# An antibody Fv against an autophagy-related protein

The binder covers a surface where a strand runs into a loop beside a helix. Hydrophobic side chains fill its middle, with basic residues on one side and an aspartate on the other. The target is an autophagy-related protein from Pentapetalae, a group of flowering plants. All structures and binding outcomes here come from computation, not measurement.

Target: MQVIVEKAERSDIPDIDKKKYLVPADLTVGQFVYVVRKRIKLSAEKAIFVFVKNTLPPTAALMSAIYEENKDEDGFLYMTYSGENTFGSPSLQA

Starting design: VH: EVQLVESGGGLVQPGGSLRLSCAASGFTISVYDMHWVRQAPGKGLEWVASIYSDLELIYYADSVKGRFTISADTSKNTAYLQMNSLRAEDTAVYYCARVRPSDGSPSLAYWGQGTLVTVSS VL: DIQMTQSPSSLSASVGDRVTITCRASQSVSSFFAWYQQKPGKAPKLLIYSATSLQSGVPSRFSGSRSGTDFTLTISSLQPEDFATYYCQQRLGGIYTFGQGTKVEIK

Predicted complex (target, then binder):
Amino acid sequence: MQVIVEKAERSDIPDIDKKKYLVPADLTVGQFVYVVRKRIKLSAEKAIFVFVKNTLPPTAALMSAIYEENKDEDGFLYMTYSGENTFGSPSLQA
Amino acid sequence: EVQLVESGGGLVQPGGSLRLSCAASGFTISVYDMHWVRQAPGKGLEWVASIYSDLELIYYADSVKGRFTISADTSKNTAYLQMNSLRAEDTAVYYCARVRPSDGSPSLAYWGQGTLVTVSS
Amino acid sequence: DIQMTQSPSSLSASVGDRVTITCRASQSVSSFFAWYQQKPGKAPKLLIYSATSLQSGVPSRFSGSRSGTDFTLTISSLQPEDFATYYCQQRLGGIYTFGQGTKVEIK
Repeated sequence: MQVIVEKAERSDIPDIDKKKYLVPADLTVGQFVYVVRKRIKLSAEKAIFVFVKNTLPPTAALMSAIYEENKDEDGFLYMTYSGENTFGSPSLQA
Repeated sequence: EVQLVESGGGLVQPGGSLRLSCAASGFTISVYDMHWVRQAPGKGLEWVASIYSDLELIYYADSVKGRFTISADTSKNTAYLQMNSLRAEDTAVYYCARVRPSDGSPSLAYWGQGTLVTVSS
Repeated sequence: DIQMTQSPSSLSASVGDRVTITCRASQSVSSFFAWYQQKPGKAPKLLIYSATSLQSGVPSRFSGSRSGTDFTLTISSLQPEDFATYYCQQRLGGIYTFGQGTKVEIK
């Protein structure tokens, strides 16, 4: 599965130096969030939120399920990360 | 054409060390995951270790944690398995393998020929 | 930990027989499931991926099916080249688990 991860505008969380990932179908959302944390070198005490279409997917969900439901017509799943949980969004990520 | 070639097997004493190599061609290992699977003589398949270079994720079987180290050198398109504190039960043919590139199923479609490691006094 | 219990451990069959091999997972593993064939001195060969999908170049007499945590490999009409050992395998979260194998021998 091909995934593109971008920083949310106006977030002060560190930039990511690699945006395009080939993700195994059996990774969970939580495991992929850990990959993003490592890539931006986020300190353990700081929060990260990863969105799909402005919604927080559950950390236990499979990336393959999120991909099939949310992939763009170009074949990529687009995700946005932020240090902040936006108002009005469900907050189900750990 | 995808090819995987293992090397570095041989005879080693218990407590010894050995480094296996898996040279890849026809794809770039920095984009794909690499796996080691072993088979003791007359026995079944046992997964050993995996590296997802692009994701910086590494997994080990419990039987080898703390003794084996998987790594990759993307400039040489080669994966490695450093095996330390070897035991008689590590005697096996060691295969390297890769998943199918075109589906969401993480099934091992490409395998090397294997390299024999014998751990004996 | 997910355990894979494969049965039978061996079987004897004649050319033309219908052969069924079963693998049971200790918990739900969804469709991340594969079947492999291995002949002596050779690397394993992928037969079935995603529990039911036939790998390219594999004869159509091979099929895979799933019922809950029970997975089945079927050879509809056994051929001489099908005498081999068969392994099931699951993968979840980057961890691979193989069944112990089923040896299919000439009767």

Numbering is sequential along each chain. Initially, heavy-chain CDR-H2 lies against target P24 and the helix carrying V35, with charge pairs to K18 and R39. The light chain covers target A25, D26 and L62. Each variant is built on the best design so far and compared with it.

## CDR-H2 and the basic patch

The first variant is heavy-chain E56D + light-chain L92N. E56 forms a salt bridge with target R39 and a backbone hydrogen bond to K38, while L92 grazes D26. The pair is expected to weaken the complex and is dropped. No reliable pose emerges, though the shorter aspartate may struggle to reach the arginine.

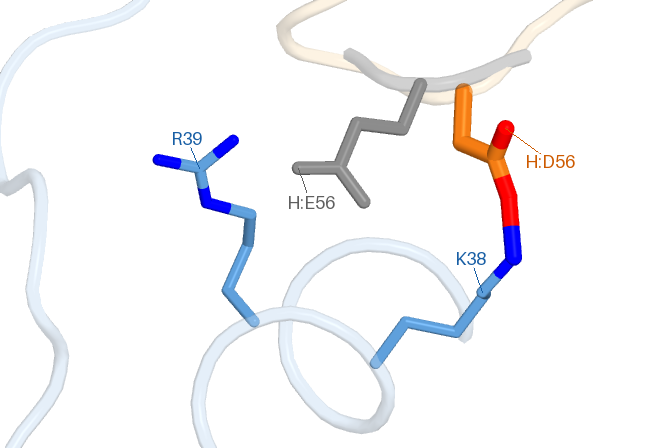
Heavy-chain E56D beside target K38 and R39, with the old side chain gray, the new one orange and target residues blue. Each close-up shows one of several predicted models, with close polar atoms joined by dashes; the text follows the consensus of the predictions, so the two can differ.

Heavy-chain V31S + E56Y changes the same glutamate and a valine that brushes target L22. With these edits, the complex is predicted to form more readily, and both are kept. S31 hydrogen-bonds to target K18, and Y56 packs on V35, K38 and R39, plausibly because its ring suits the long hydrocarbon stems of lysine and arginine. The pose also shifts: heavy-chain Y52 gains target L22, heavy-chain D54 gains a backbone hydrogen bond to R39, and heavy-chain L57 leaves the helix. Neither edit can be credited alone.

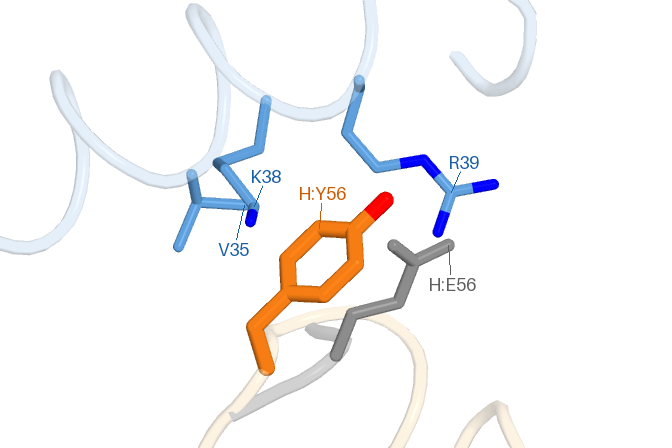
Heavy-chain E56Y with target V35, K38 and R39.

Consider heavy-chain S31D + L55D + light-chain G94T. S31 bonds to target K18, L55 packs on Y21, P24 and V35, and the G94 backbone bonds to D26. Predicted binding worsens greatly, with no dependable pose. Putting a carboxylate into the leucine's hydrophobic niche is a likely cost.

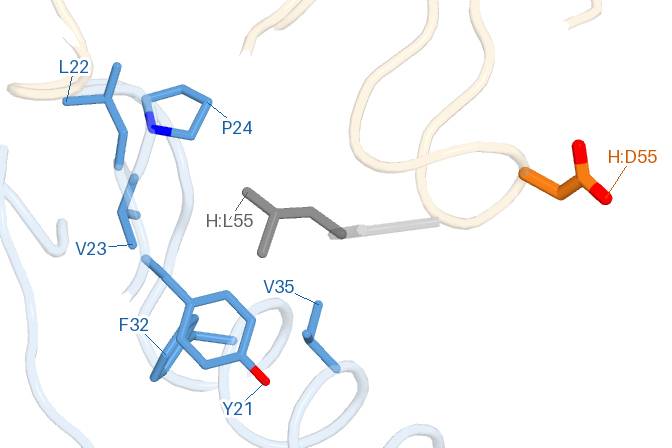
Heavy-chain L55D, laid onto the earlier pose, among target Y21, L22, V23, P24, F32 and V35.

## The rim and the D26 loop

Heavy-chain D33E + light-chain S30Y alters residues with no steady hold on the target. When introduced, the pair improves modelled binding and is carried forward. Y30 packs on target L62, while E33 only skims P24. The ring probably covers hydrophobic surface beyond serine's reach, although the edits are not tested apart.

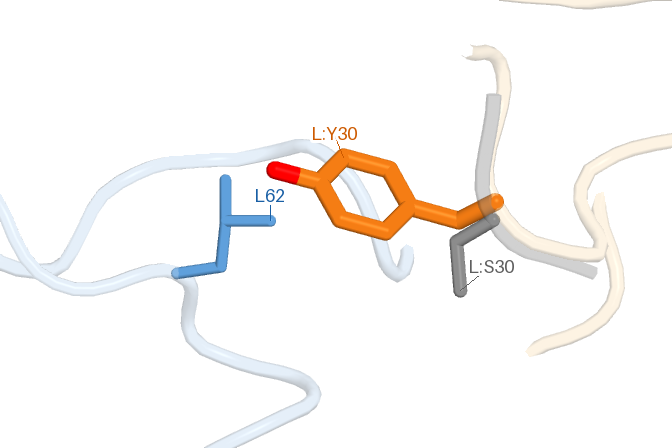
Light-chain S30Y with target L62.

In heavy-chain D103G + light-chain F33L + G93K, the old D103 grazes target M1, F33 has no steady contact, and the G93 backbone bonds to D26. From what the model says, the set likely enhances binding, so all three stay. K93 keeps the backbone bond, G103 brushes target M1 and L22, and L33 stays clear. Light-chain F32 regains target L62, lost in the earlier pose shift. These small changes do not clearly explain the gain.

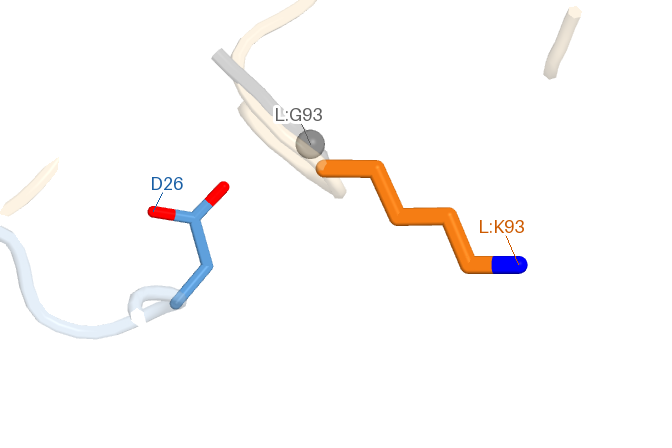
Light-chain G93K with target D26.

Heavy-chain G103M + light-chain G94H replaces that new glycine and another whose backbone bonds to target D26. These edits are expected to weaken the complex substantially. H94 adds a hydrogen bond to the target D26 backbone and packs on D26 and L27, while M103 only grazes M1. However, light-chain Y30 and F32 lose target L62, and light-chain R91 loses P24. Added bulk may lever the light chain away, so new local contacts need not mean a better interface.

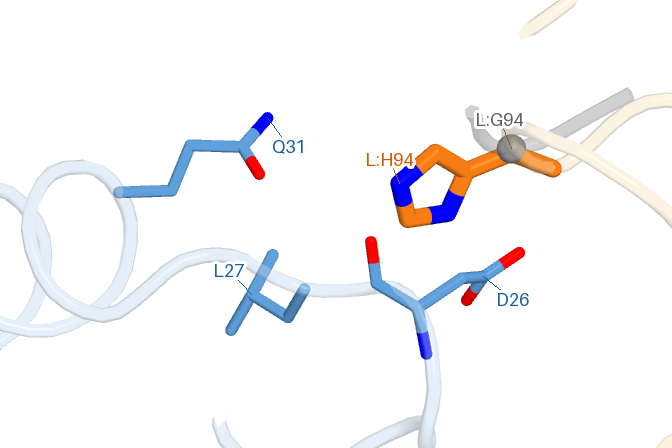
Light-chain G94H with target D26, L27 and Q31.

## The helix face and the neighbouring strand

Heavy-chain Y56E + light-chain L92Y exchanges the ring on target V35, K38 and R39 for the original glutamate, and enlarges a leucine grazing D26. If the binder takes both, the complex is predicted to form far less readily. Its pose is uncertain. Charge pairing may not replace the ring's packing, but L92Y could also contribute.

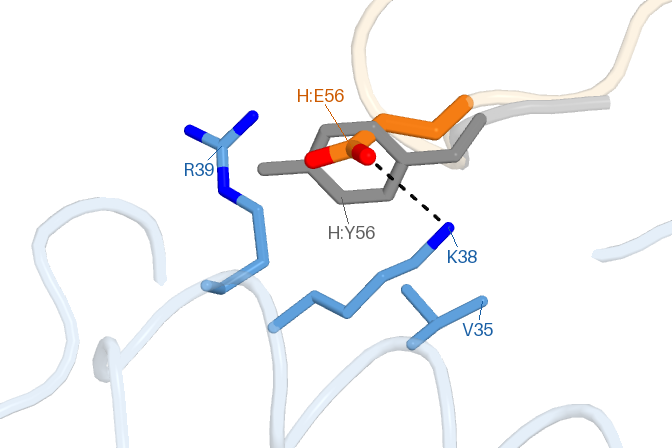
Heavy-chain Y56E with target V35, K38 and R39.

Consider heavy-chain S31G + Y56K + light-chain Y30I, at positions touching target K18, the helix and L62, respectively. Computed binding falls steeply, and no convincing pose is found. Glycine lacks the serine's hydroxyl, and lysine would bring positive charge to an already basic patch; either could matter.

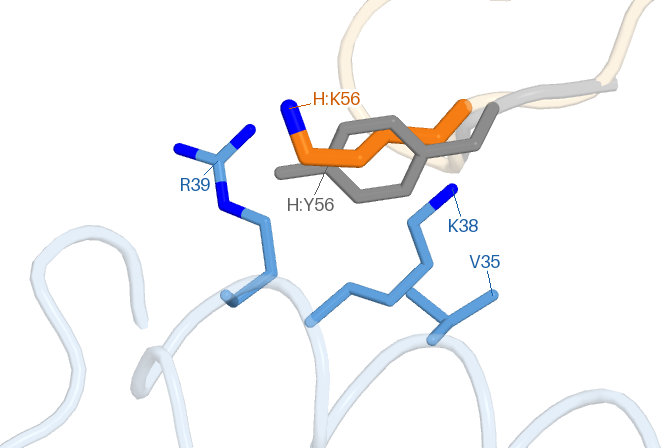
Heavy-chain Y56K with target V35, K38 and R39.

Heavy-chain Y52L + P101R + G104K changes a tyrosine that packs on target L22 and P24 and hydrogen-bonds to the L22 backbone. P101 and G104 lightly touch target L22 and M1, respectively. Together, the edits severely impair predicted binding. L52 retains only target P24, R101 finds no steady partner, and K104 skims P24 and A25. Despite new contacts elsewhere, heavy-chain S31 loses target K18, heavy-chain Y32 loses L22, and heavy-chain D54 loses a salt bridge with R39. A looser grip on the strand is a plausible cause.

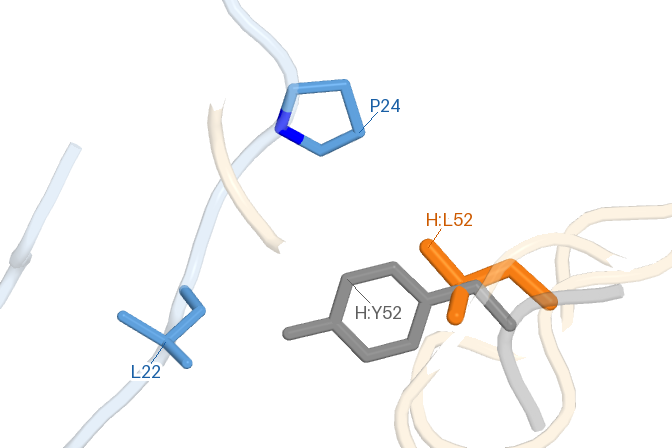
Heavy-chain Y52L with target L22 and P24.

Heavy-chain Y56T + G103R involves the ring on the helix and the glycine near target M1 and L22. According to the model, it likely diminishes binding sharply. No trustworthy pose results. Threonine offers less packing surface, and arginine may crowd the strand.

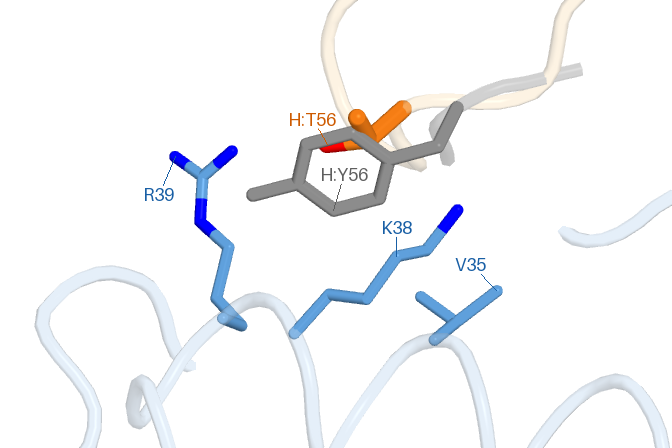
Heavy-chain Y56T with target V35, K38 and R39.

Heavy-chain Y52N + Y56S replaces the tyrosines on target L22 and P24 and on the helix. This is expected to weaken the complex greatly, and the pose is unresolved. Small polar residues can still hydrogen-bond, but presumably cannot cover what the rings do.

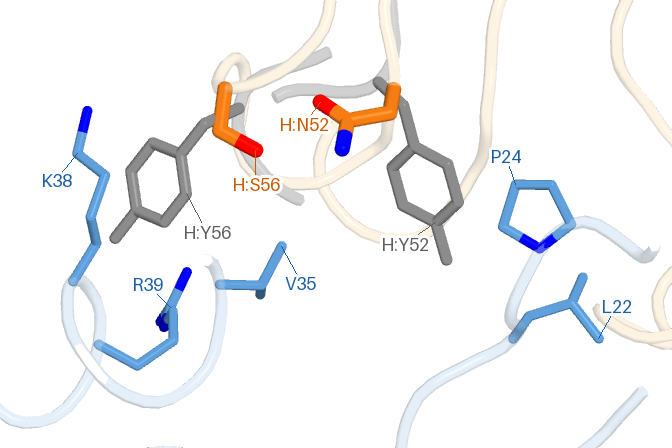
Heavy-chain Y52N + Y56S, laid onto the earlier pose, with target L22, P24, V35, K38 and R39.

Next is heavy-chain D54V + L57Y. D54 forms salt bridges with target K18 and R39, and L57 now rests on L27. With these edits, the modelled complex forms much less readily. V54 packs on target K18 and keeps the backbone bond to R39, while Y57 moves to P24. Heavy-chain Y56 gains a hydrogen bond to target R39, but this probably cannot offset the lost charge pairing.

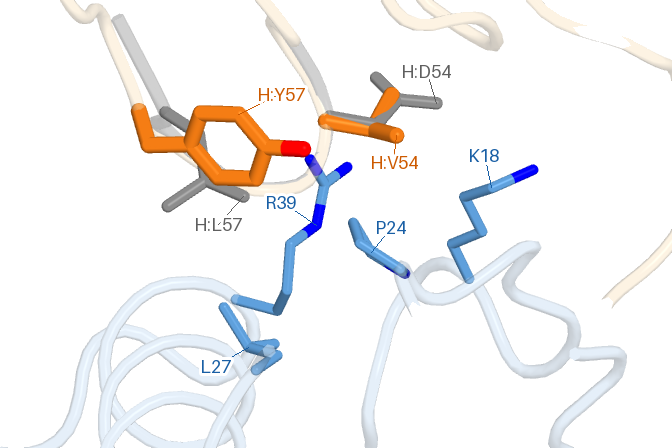
Heavy-chain D54V + L57Y with target K18, P24, L27 and R39.

## The loops around target P24

Consider heavy-chain L55I + light-chain F32K + L92K. L55 occupies its hydrophobic niche, F32 packs on target A25, D26, L62 and S64, and L92 grazes D26. Predicted binding is far poorer, without a reliable pose. Losing the phenyl ring may outweigh any attraction to target D26, so isoleucine cannot be judged separately.

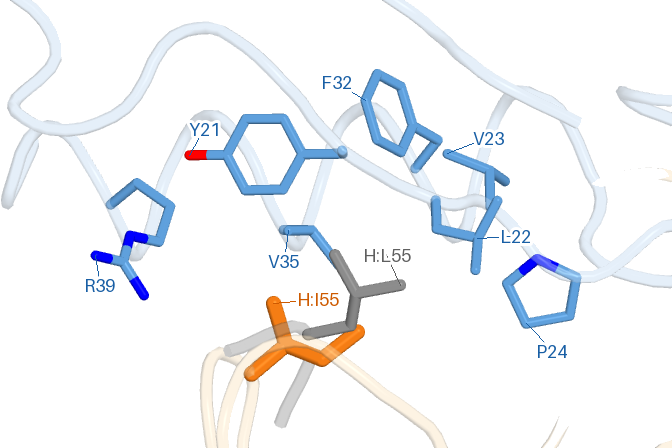
Heavy-chain L55I, laid onto the earlier pose, among target Y21, L22, V23, P24, F32, V35 and R39.

Heavy-chain Y52L + light-chain R91F revisits the tyrosine on the strand and replaces an arginine that packs on target P24 and forms a salt bridge with D26. Once introduced, they strongly impair computed binding. The pose is unsettled, perhaps because neither replacement can supply its predecessor's polar bond.

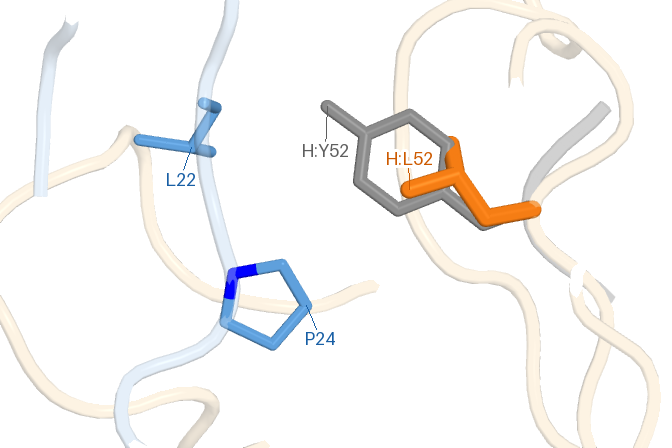
Heavy-chain Y52L, laid onto the earlier pose, with target L22 and P24.

Heavy-chain S31Y + D54P changes both partners of target K18. The model suggests much diminished binding and offers no firm pose. Proline removes the negative charge, as valine did, and may also distort CDR-H2.

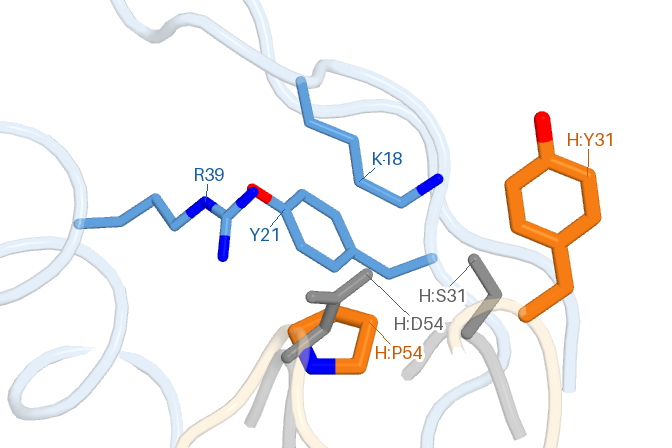
Heavy-chain D54P + S31Y with target K18, Y21 and R39.

In heavy-chain Y32F + L55W + light-chain F32R, the old residues pack on target L22, the niche beside P24, and the A25 and L62 patch, respectively. The set is expected to weaken the complex greatly, and it cannot be placed with confidence. Tryptophan may overfill the niche, and arginine may suit the nonpolar patch poorly.

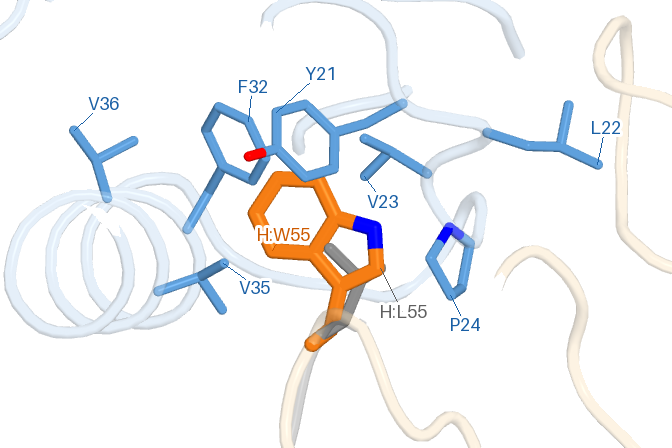
Heavy-chain L55W, laid onto the earlier pose, among target Y21, L22, V23, P24, F32, V35 and V36.

Heavy-chain P106T + light-chain V29I changes residues without steady target contacts. If the binder takes both, the complex is predicted to form more readily, and they are kept. T106 packs on target P24, while I29 stays off the target. Heavy-chain P101 gains a backbone hydrogen bond to target Q2, and heavy-chain S105 bonds to the M1 backbone and packs on L22. Removing proline may let CDR-H3 settle against the strands.

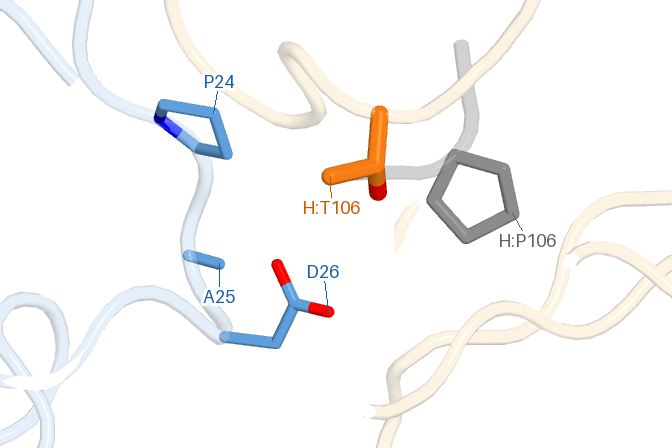
Heavy-chain P106T with target P24, A25 and D26.

## The assembled interface

The best design overall carries heavy-chain V31S + D33E + E56Y + D103G + P106T and light-chain V29I + S30Y + F33L + G93K. Its interface is confidently modelled, and its predicted binding is far better than the starting design's.

Final design: VH: EVQLVESGGGLVQPGGSLRLSCAASGFTISSYEMHWVRQAPGKGLEWVASIYSDLYLIYYADSVKGRFTISADTSKNTAYLQMNSLRAEDTAVYYCARVRPSGGSTSLAYWGQGTLVTVSS VL: DIQMTQSPSSLSASVGDRVTITCRASQSIYSFLAWYQQKPGKAPKLLIYSATSLQSGVPSRFSGSRSGTDFTLTISSLQPEDFATYYCQQRLKGIYTFGQGTKVEIK

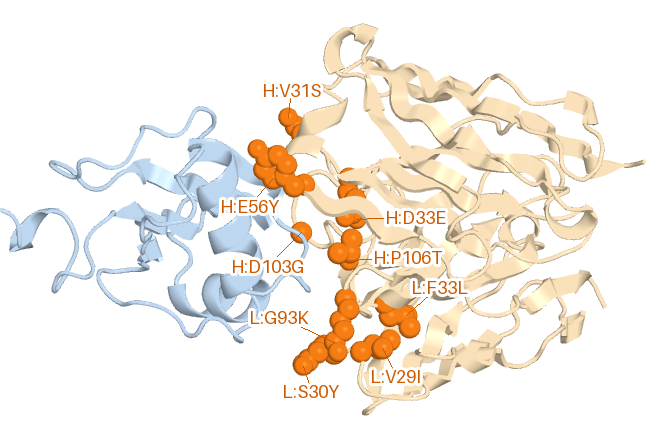
The final complex, with the target pale blue, the binder pale orange and side chains that differ from the start as orange spheres.

## What the target wants

Because edits come in groups, preferences at single positions remain inferences. The predictions favor hydrophobic cover over target Y21, L22, P24 and V35, with leucine at heavy-chain 55 and tyrosines at heavy-chain 52 and 56. The basic patch appears to suit aspartate at heavy-chain 54, bridging target K18 and R39, with serine at heavy-chain 31 nearby.

On the light chain, they favor aromatic rings at 30 and 32 over target L62, and arginine at 91 against D26, supported by backbone bonds from 93 and 94. Small residues in heavy-chain CDR-H3, such as G103, S105 and T106, seem to suit the target strands.

The predictions argue against replacing the heavy-chain tyrosines at 52 and 56, neutralizing heavy-chain D54, putting charge at heavy-chain 55 or light-chain 32, and enlarging heavy-chain G103 or light-chain G94.